# Building a nanobody interface on a helix-turn-helix regulator

Target, a helix-turn-helix transcriptional regulator from Bacillus: MKRFKVKGCRIKQLLHKNYKTQRQIAEDLGYSVTFINDKANFRTALRLDHAQTFAKYLKCNIEDLYEWEEEGD

Starting binder, a nanobody: EVKLVESGGGLVQPGGSLRLSCAASGSGFNLDSMGWYRQTPGKQRDLVADIYSDGSTFYGDSVKGRFTISRDNTKNTVYLQMNSLKPEDTAVYYCYGDLGGGDEYWGQGTQVTVSS

Co-folded model of the target and the binder:
Amino acid sequence: MKRFKVKGCRIKQLLHKNYKTQRQIAEDLGYSVTFINDKANFRTALRLDHAQTFAKYLKCNIEDLYEWEEEGD
Amino acid sequence: EVKLVESGGGLVQPGGSLRLSCAASGSGFNLDSMGWYRQTPGKQRDLVADIYSDGSTFYGDSVKGRFTISRDNTKNTVYLQMNSLKPEDTAVYYCYGDLGGGDEYWGQGTQVTVSS
């Protein structure tokens, strides 16, 4: 029996790898800079629809936005 | 305005160690996160290490176990201890800071060369 936990967030790193700023993704996608900053610093998790939008913008899959850890019994 | 100043780069033989420092100057505030990225000519910028004000850290896969990031919040300074250096670690290392609210800062870069 296995569950997954989010160990960390890669959004900031993916932005930097693509030479994008938090302000640029906010402007490009119509989000507030505060929303982007909260997600990029892993203060709150992305809802699934936003996660798909971020993944497309960052040229990756949703699963690539986060670091995952499997839990076992 | 926040200004990031790197120091500690240089030439080192394989297997050696270096310690990088980056100090943030400006008004009396703590950066939300600080860290290091590196870039070789013709390559994309890669994460080396990132550290948050609460002490949590992230490392790039190629440096895990060899590099240690730390910060001194009272001085707004981040350090990167680089051990067991390899020729593949040769790059320009950039200090990075995120003040929050979307304000991001980059240093000018410091060269690290691992070769005989």

Both the structures and the binding effects described here were computed, not measured, and experiments might tell a different story.

## Across the three CDR loops

The starting nanobody was our first reference. Counting residues sequentially along the chain, the first design combined D32->Q in CDR1, F58->T in CDR2 and G102->D in CDR3. The model could not place the reference reliably on the target, so the old residues had no contacts we could trust. Predicted binding was reduced, and the reference stayed. The new design had no trustworthy placement either, so the contacts could not explain the loss.

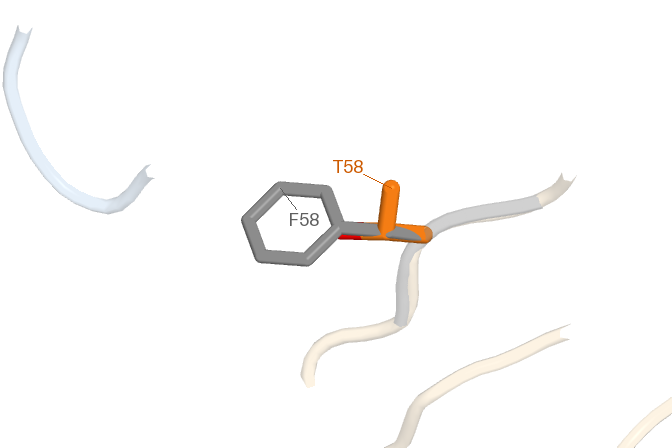
Close-up of F58->T, with the old binder laid onto the new pose, the old side chain gray, the new one orange and the target's residues blue, though none is close enough to be drawn. These views use one predicted model apiece and draw its polar contacts as dashes; the description keeps to bonds found in a majority of the models.

The second design returned to the same reference and carried D32->G + G101->R + E104->G. This removed an acid from CDR1 and another from CDR3, and put a positive charge in CDR3. Again, the old residues had no dependable contacts. Predicted binding was weaker, so the reference was kept. With no reliable pose before or after, the cause stayed open.

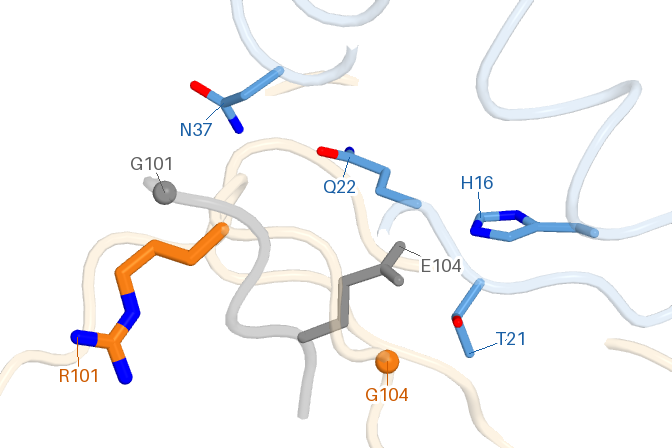
Close-up of G101->R and E104->G, with target residues H16, T21, Q22 and N37.

Then came Y52->E + F58->Q + D103->W: two CDR2 aromatics became polar, and a CDR3 acid became a large aromatic. The reference still offered no trustworthy contacts to compare. Predicted binding was unchanged, and the reference stood. The new pose was no clearer, so any opposing effects among the three changes could not be separated.

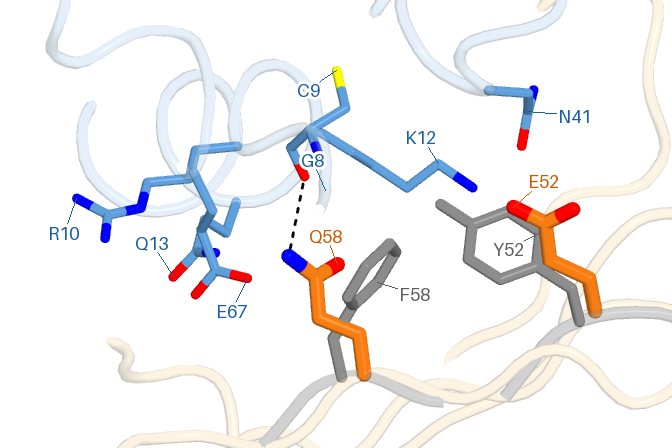
Close-up of Y52->E and F58->Q, with target residues G8, C9, R10, K12, Q13, N41 and E67.

The fourth design changed D54->E + S56->R in CDR2 and G100->E in CDR3, giving longer, charged side chains at all three positions. What they replaced had no reliable contacts. Predicted binding was improved, and this design became the reference. The side chain of R56 now hydrogen-bonded to the backbone of the target's N41, while E100 made only slight contact with target N37 and R43, and E54 had no lasting contact. The reach of R56 may have helped, but the three changes came together and share the credit.

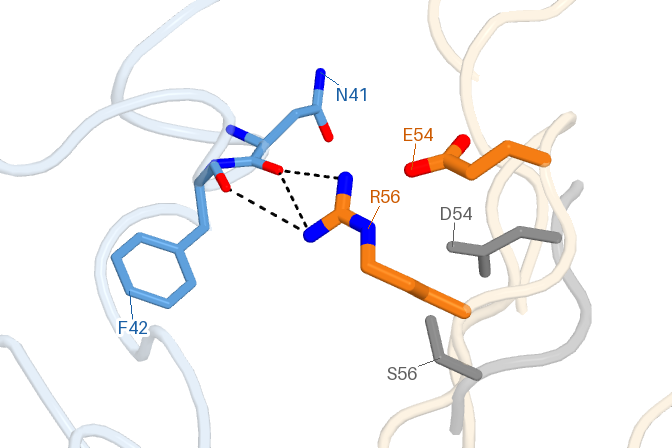
Close-up of D54->E and S56->R, with target residues N41 and F42.

## CDR3 beside K12 and N37

With a usable pose in hand, we could look at one residue at a time. D98->Q replaced a CDR3 acid that formed a salt bridge with target K12 and hydrogen bonds to target Q22 and N41. Predicted binding was unchanged, so D98 stayed in the reference. Q98 lost the salt bridge but kept both hydrogen bonds. Binder Y52 also picked up a hydrogen bond to K12, which may have offset the lost charge pairing.

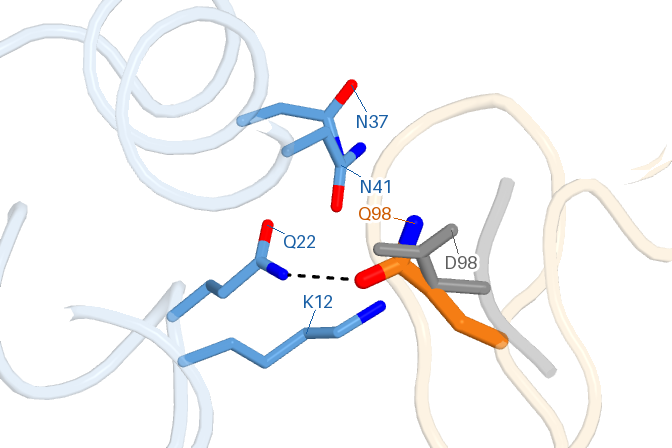
Close-up of D98->Q, with target residues K12, Q22, N37 and N41.

Next door, L99->N changed a greasy side chain to a polar one. The contact at L99 came from its backbone, which hydrogen-bonded to target N37. This single change brought a predicted gain and was carried forward. N99 made the same backbone hydrogen bond, so the listed contacts do not explain the improvement.

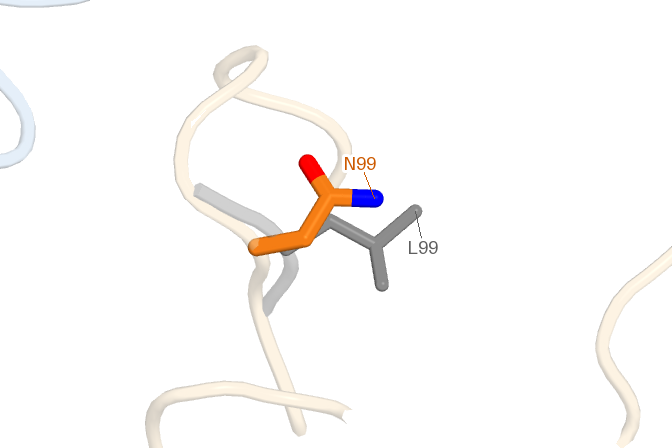
Close-up of L99->N, where no target residue is close enough to be drawn.

## CDR2 and CDR1 around the strand and K12

F58->W enlarged a CDR2 aromatic that packed against G8 and C9 on a target strand. Predicted binding did not move, and F58 was retained. W58 shifted to target Q13 and E67, adding a hydrogen bond to E67. Meanwhile, binder K64 lost its salt bridge with that same E67, and R56 lost its bond to the backbone of F42. The new contacts probably just balanced the lost ones.

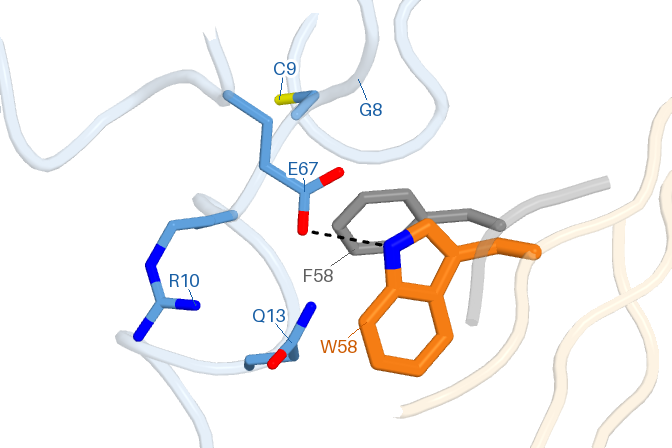
Close-up of F58->W, with target residues G8, C9, R10, Q13 and E67.

In CDR1, S33->F swapped a small hydroxyl side chain for a bulky aromatic. S33 had hydrogen-bonded to target K12. The result was a large predicted loss, and the reference was unchanged. The model no longer placed the binder with confidence. Phenylalanine cannot make that side-chain hydrogen bond, and its bulk may not have fitted there.

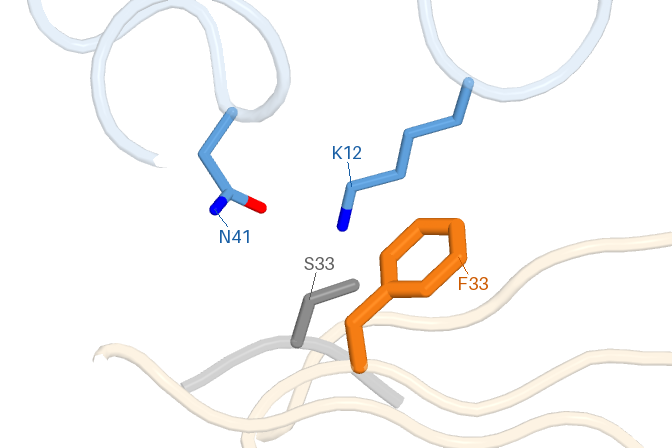
Close-up of S33->F, with target residues K12 and N41.

Another design took D50->G + Y52->R in CDR2 and E104->K in CDR3. In the reference, D50 formed a salt bridge with target K12, Y52 packed on N41, and E104 hydrogen-bonded to H16 and to the backbone of Q22 while packing on T21 and Q22. Predicted binding was far weaker, so none of this was kept. The reliable pose disappeared. Removing two acids and adding two positive charges near a lysine probably hurt, though the trial cannot say which change mattered most.

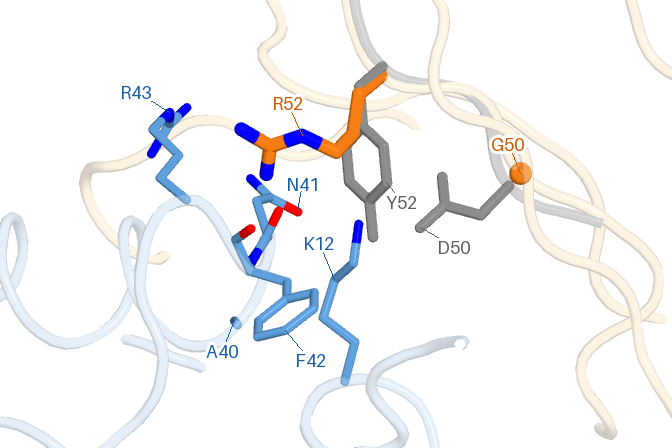
Close-up of D50->G and Y52->R, with the variant laid onto the earlier design's pose and target residues K12, A40, N41, F42 and R43.

## The CDR3 tip near R23

Here the changes were Y96->H + G102->W + D103->E. Y96 had packed on target K12 and H16, G102 had only light contact with Q22, R23 and V33, and D103 had formed a salt bridge with R23. This design was expected to reduce affinity sharply, and the reference held. H96 kept H16 but lost K12. W102 packed on R23 and V33, and E103 preserved the salt bridge. Yet the backbone hydrogen bonds from N99 to N37 and from G101 to R23 were gone. Perhaps the bulky tryptophan disturbed the loop, but the changes were not separated.

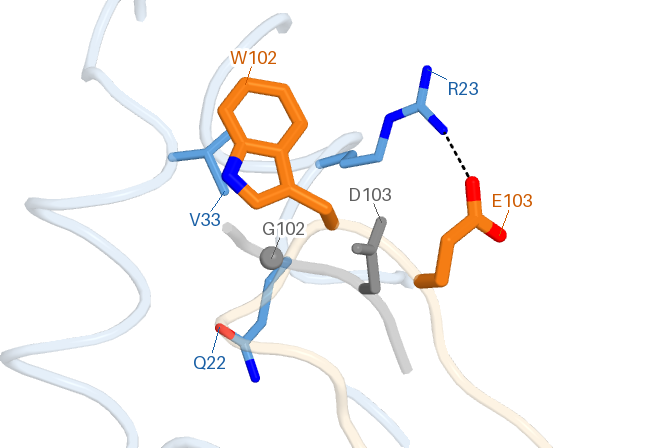
Close-up of G102->W and D103->E, with target residues Q22, R23 and V33.

The same stretch was then altered by G101->D + G102->A + D103->E. G101 had hydrogen-bonded through its backbone to target R23, and its two neighbors had the contacts just described. This time predicted binding was stronger, and the design became the new reference. D101 kept the backbone bond, A102 packed on Q22 and V33, and E103 touched R23 only lightly. Alanine's small nonpolar surface is a plausible contributor, though the credit belongs to the set.

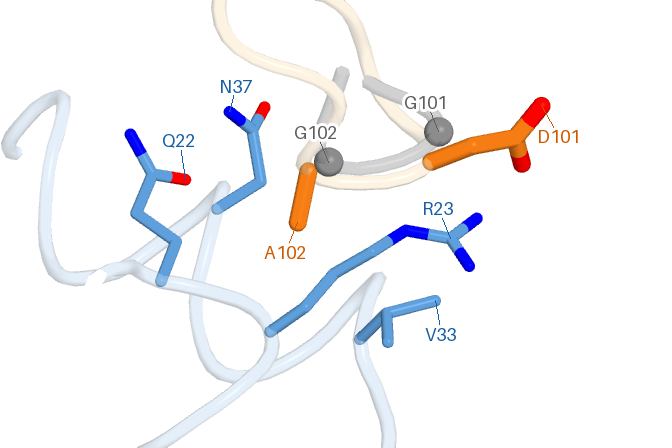
Close-up of G101->D and G102->A, with target residues Q22, R23, V33 and N37.

## CDR2 against the strand and N41

F58->W was then tried again on the updated reference, where F58 packed on target G8. Predicted binding was again unchanged, and F58 remained. W58 spread over K7, G8 and F42, so more aromatic surface alone did not bring a predicted benefit.

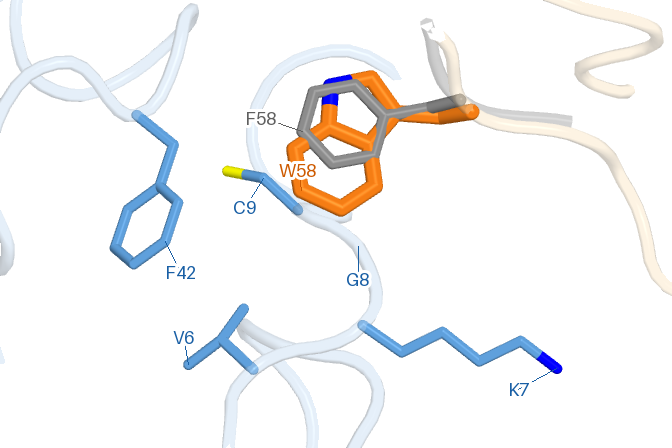
Close-up of F58->W, with target residues V6, K7, G8, C9 and F42.

The next design set that change among others: Y52->L + T57->A + F58->W. Y52 packed on target N41, T57 had no lasting contact, and F58 packed on G8. The combination gave a predicted gain and became the reference. L52 packed on both N41 and R43. W58 packed on G8, C9 and N41, and its side chain hydrogen-bonded to the backbone of C9. Since F58->W had done nothing alone, the gain probably depended on Y52->L, T57->A or the combination.

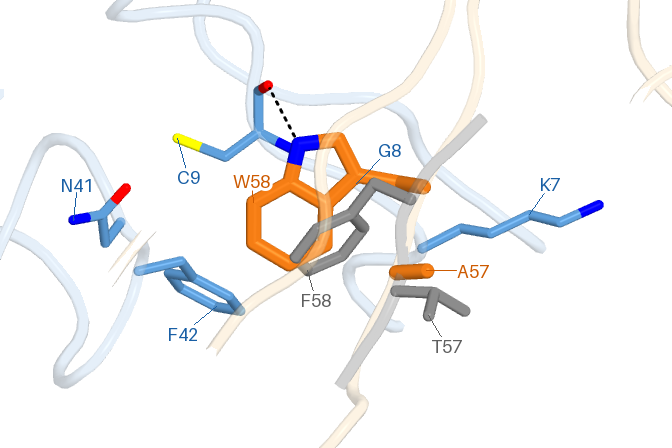
Close-up of T57->A and F58->W, with target residues K7, G8, C9, N41 and F42.

## Back through the loops

A102->G tested one methyl group in CDR3, where A102 packed on target Q22 and V33. Predicted binding was reduced, and A102 stayed. G102 kept only light contact with Q22, R23 and V33. E103 gained a salt bridge with R23, but this did not make up the difference. The lost nonpolar packing is the likeliest reason.

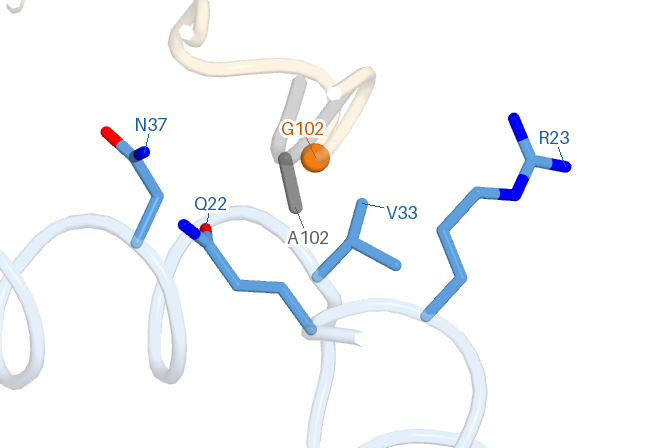
Close-up of A102->G, with target residues Q22, R23, V33 and N37.

L52->I + R56->K + D98->S followed. L52 packed on target N41 and R43. R56 bonded to the backbone of F42 despite sitting near the like-charged R43. D98 paired with K12 and hydrogen-bonded to Q22, N37 and N41. The design showed a predicted loss and was set aside. I52 kept its packing and K56 kept its hydrogen bond, but S98 had only weak contacts with K12, Q22 and N41. Serine's shorter, uncharged side chain is a reasonable suspect, not a proven cause.

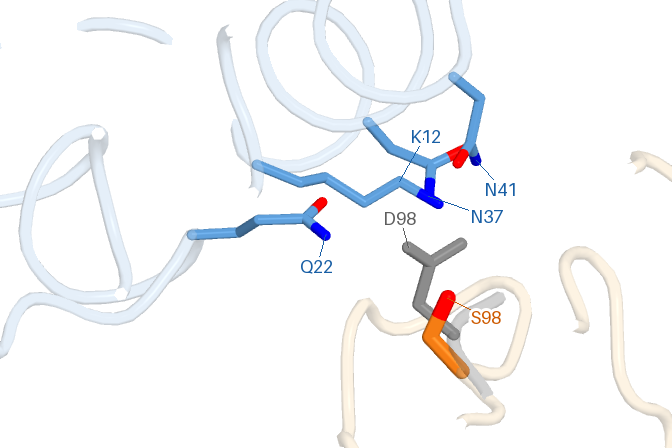
Close-up of D98->S, with target residues K12, Q22, N37 and N41.

Then S53->N + Y96->G + D98->R. S53 had slight contact with target R43, Y96 packed on K12 and H16 and hydrogen-bonded to Q22, and D98 had the contacts just listed. Predicted binding fell steeply, leaving the reference in place. No dependable pose remained. Losing an aromatic ring and placing arginine near K12 both plausibly hurt.

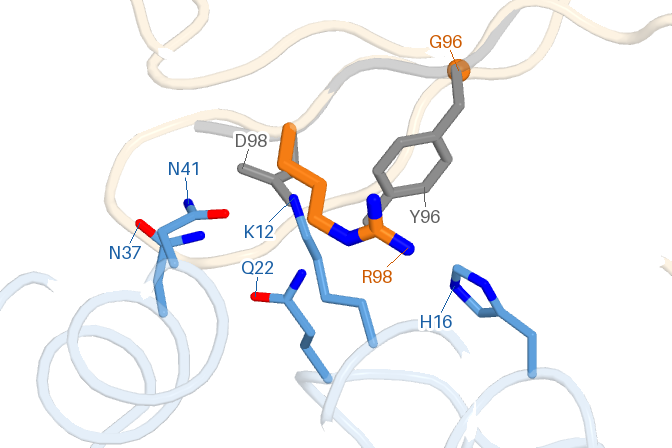
Close-up of Y96->G and D98->R, with the variant laid onto the earlier design's pose and target residues K12, H16, Q22, N37 and N41.

D32->E + S33->H + E100->D joined two CDR1 changes to one in CDR3. D32 formed a salt bridge with target R43, S33 hydrogen-bonded to K12, and E100 lightly touched V33, T34 and N37. This, too, was much weaker by prediction, and the reference survived. The confident pose was lost. Charge was preserved at 32 and 100, so altered side-chain size, or the larger ring at 33, may have mattered.

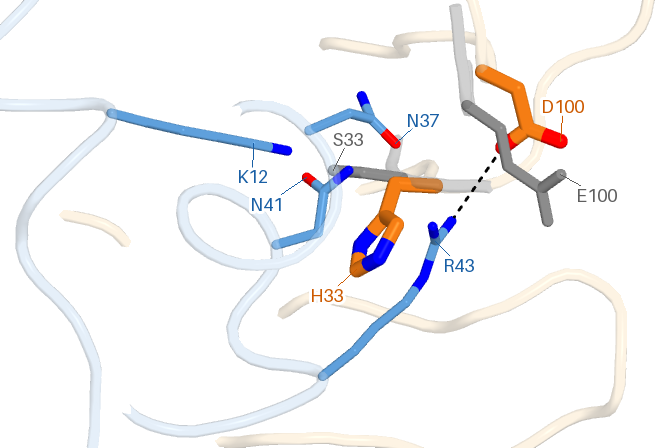
Close-up of S33->H and E100->D, with target residues K12, N37, N41 and R43.

The overall best was therefore the design that introduced Y52->L + T57->A + F58->W on top of the earlier accepted changes. Its predicted binding was far stronger than the starting nanobody's, with a confident modelled interface.

Final binder: EVKLVESGGGLVQPGGSLRLSCAASGSGFNLDSMGWYRQTPGKQRDLVADILSEGRAWYGDSVKGRFTISRDNTKNTVYLQMNSLKPEDTAVYYCYGDNEDAEEYWGQGTQVTVSS

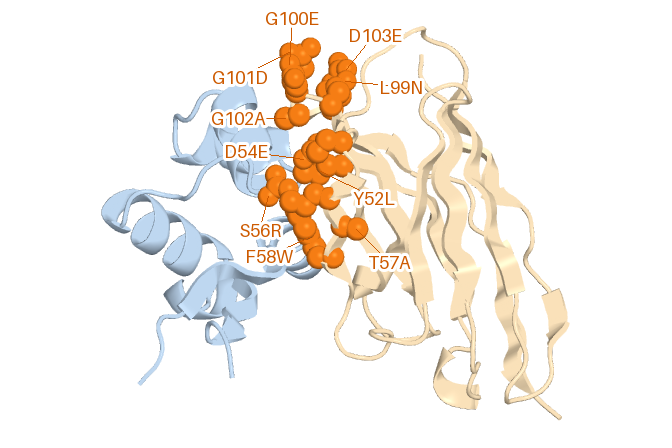
The whole final complex, with the target pale blue, the binder pale orange and the side chains that differ from the start shown as orange spheres.

## What this target wants from a binder

The predictions favor acids facing the target's basic patch: D50 and D98 toward K12, and D32 and E54 toward R43. At 98, the charge itself looked dispensable, since glutamine did equally well while keeping its hydrogen bonds to Q22 and N41. Serine and arginine there appeared only in weaker combinations.

Position 33 favors a small hydroxyl side chain near K12. Phenylalanine alone was very costly, and histidine failed in company. Y96 offers an aromatic surface to K12 and H16, and both designs that replaced it fared much worse, though never in isolation. E104 supplies polar contacts to H16 and Q22, and its replacements also fared badly in combinations.

At 102, alanine is favored over glycine by a direct comparison, while tryptophan appeared only in a losing set. Asparagine is favored over leucine at 99, for reasons the contacts do not show. In CDR2, L52 and W58 supply packing around N41 and the G8-C9 strand, but tryptophan at 58 needed the right companions. R56 reaches the backbone of F42.

What to avoid, on this evidence, is bulk at 33 and, more tentatively, added positive charge near K12 or the loss of several anchoring side chains at once.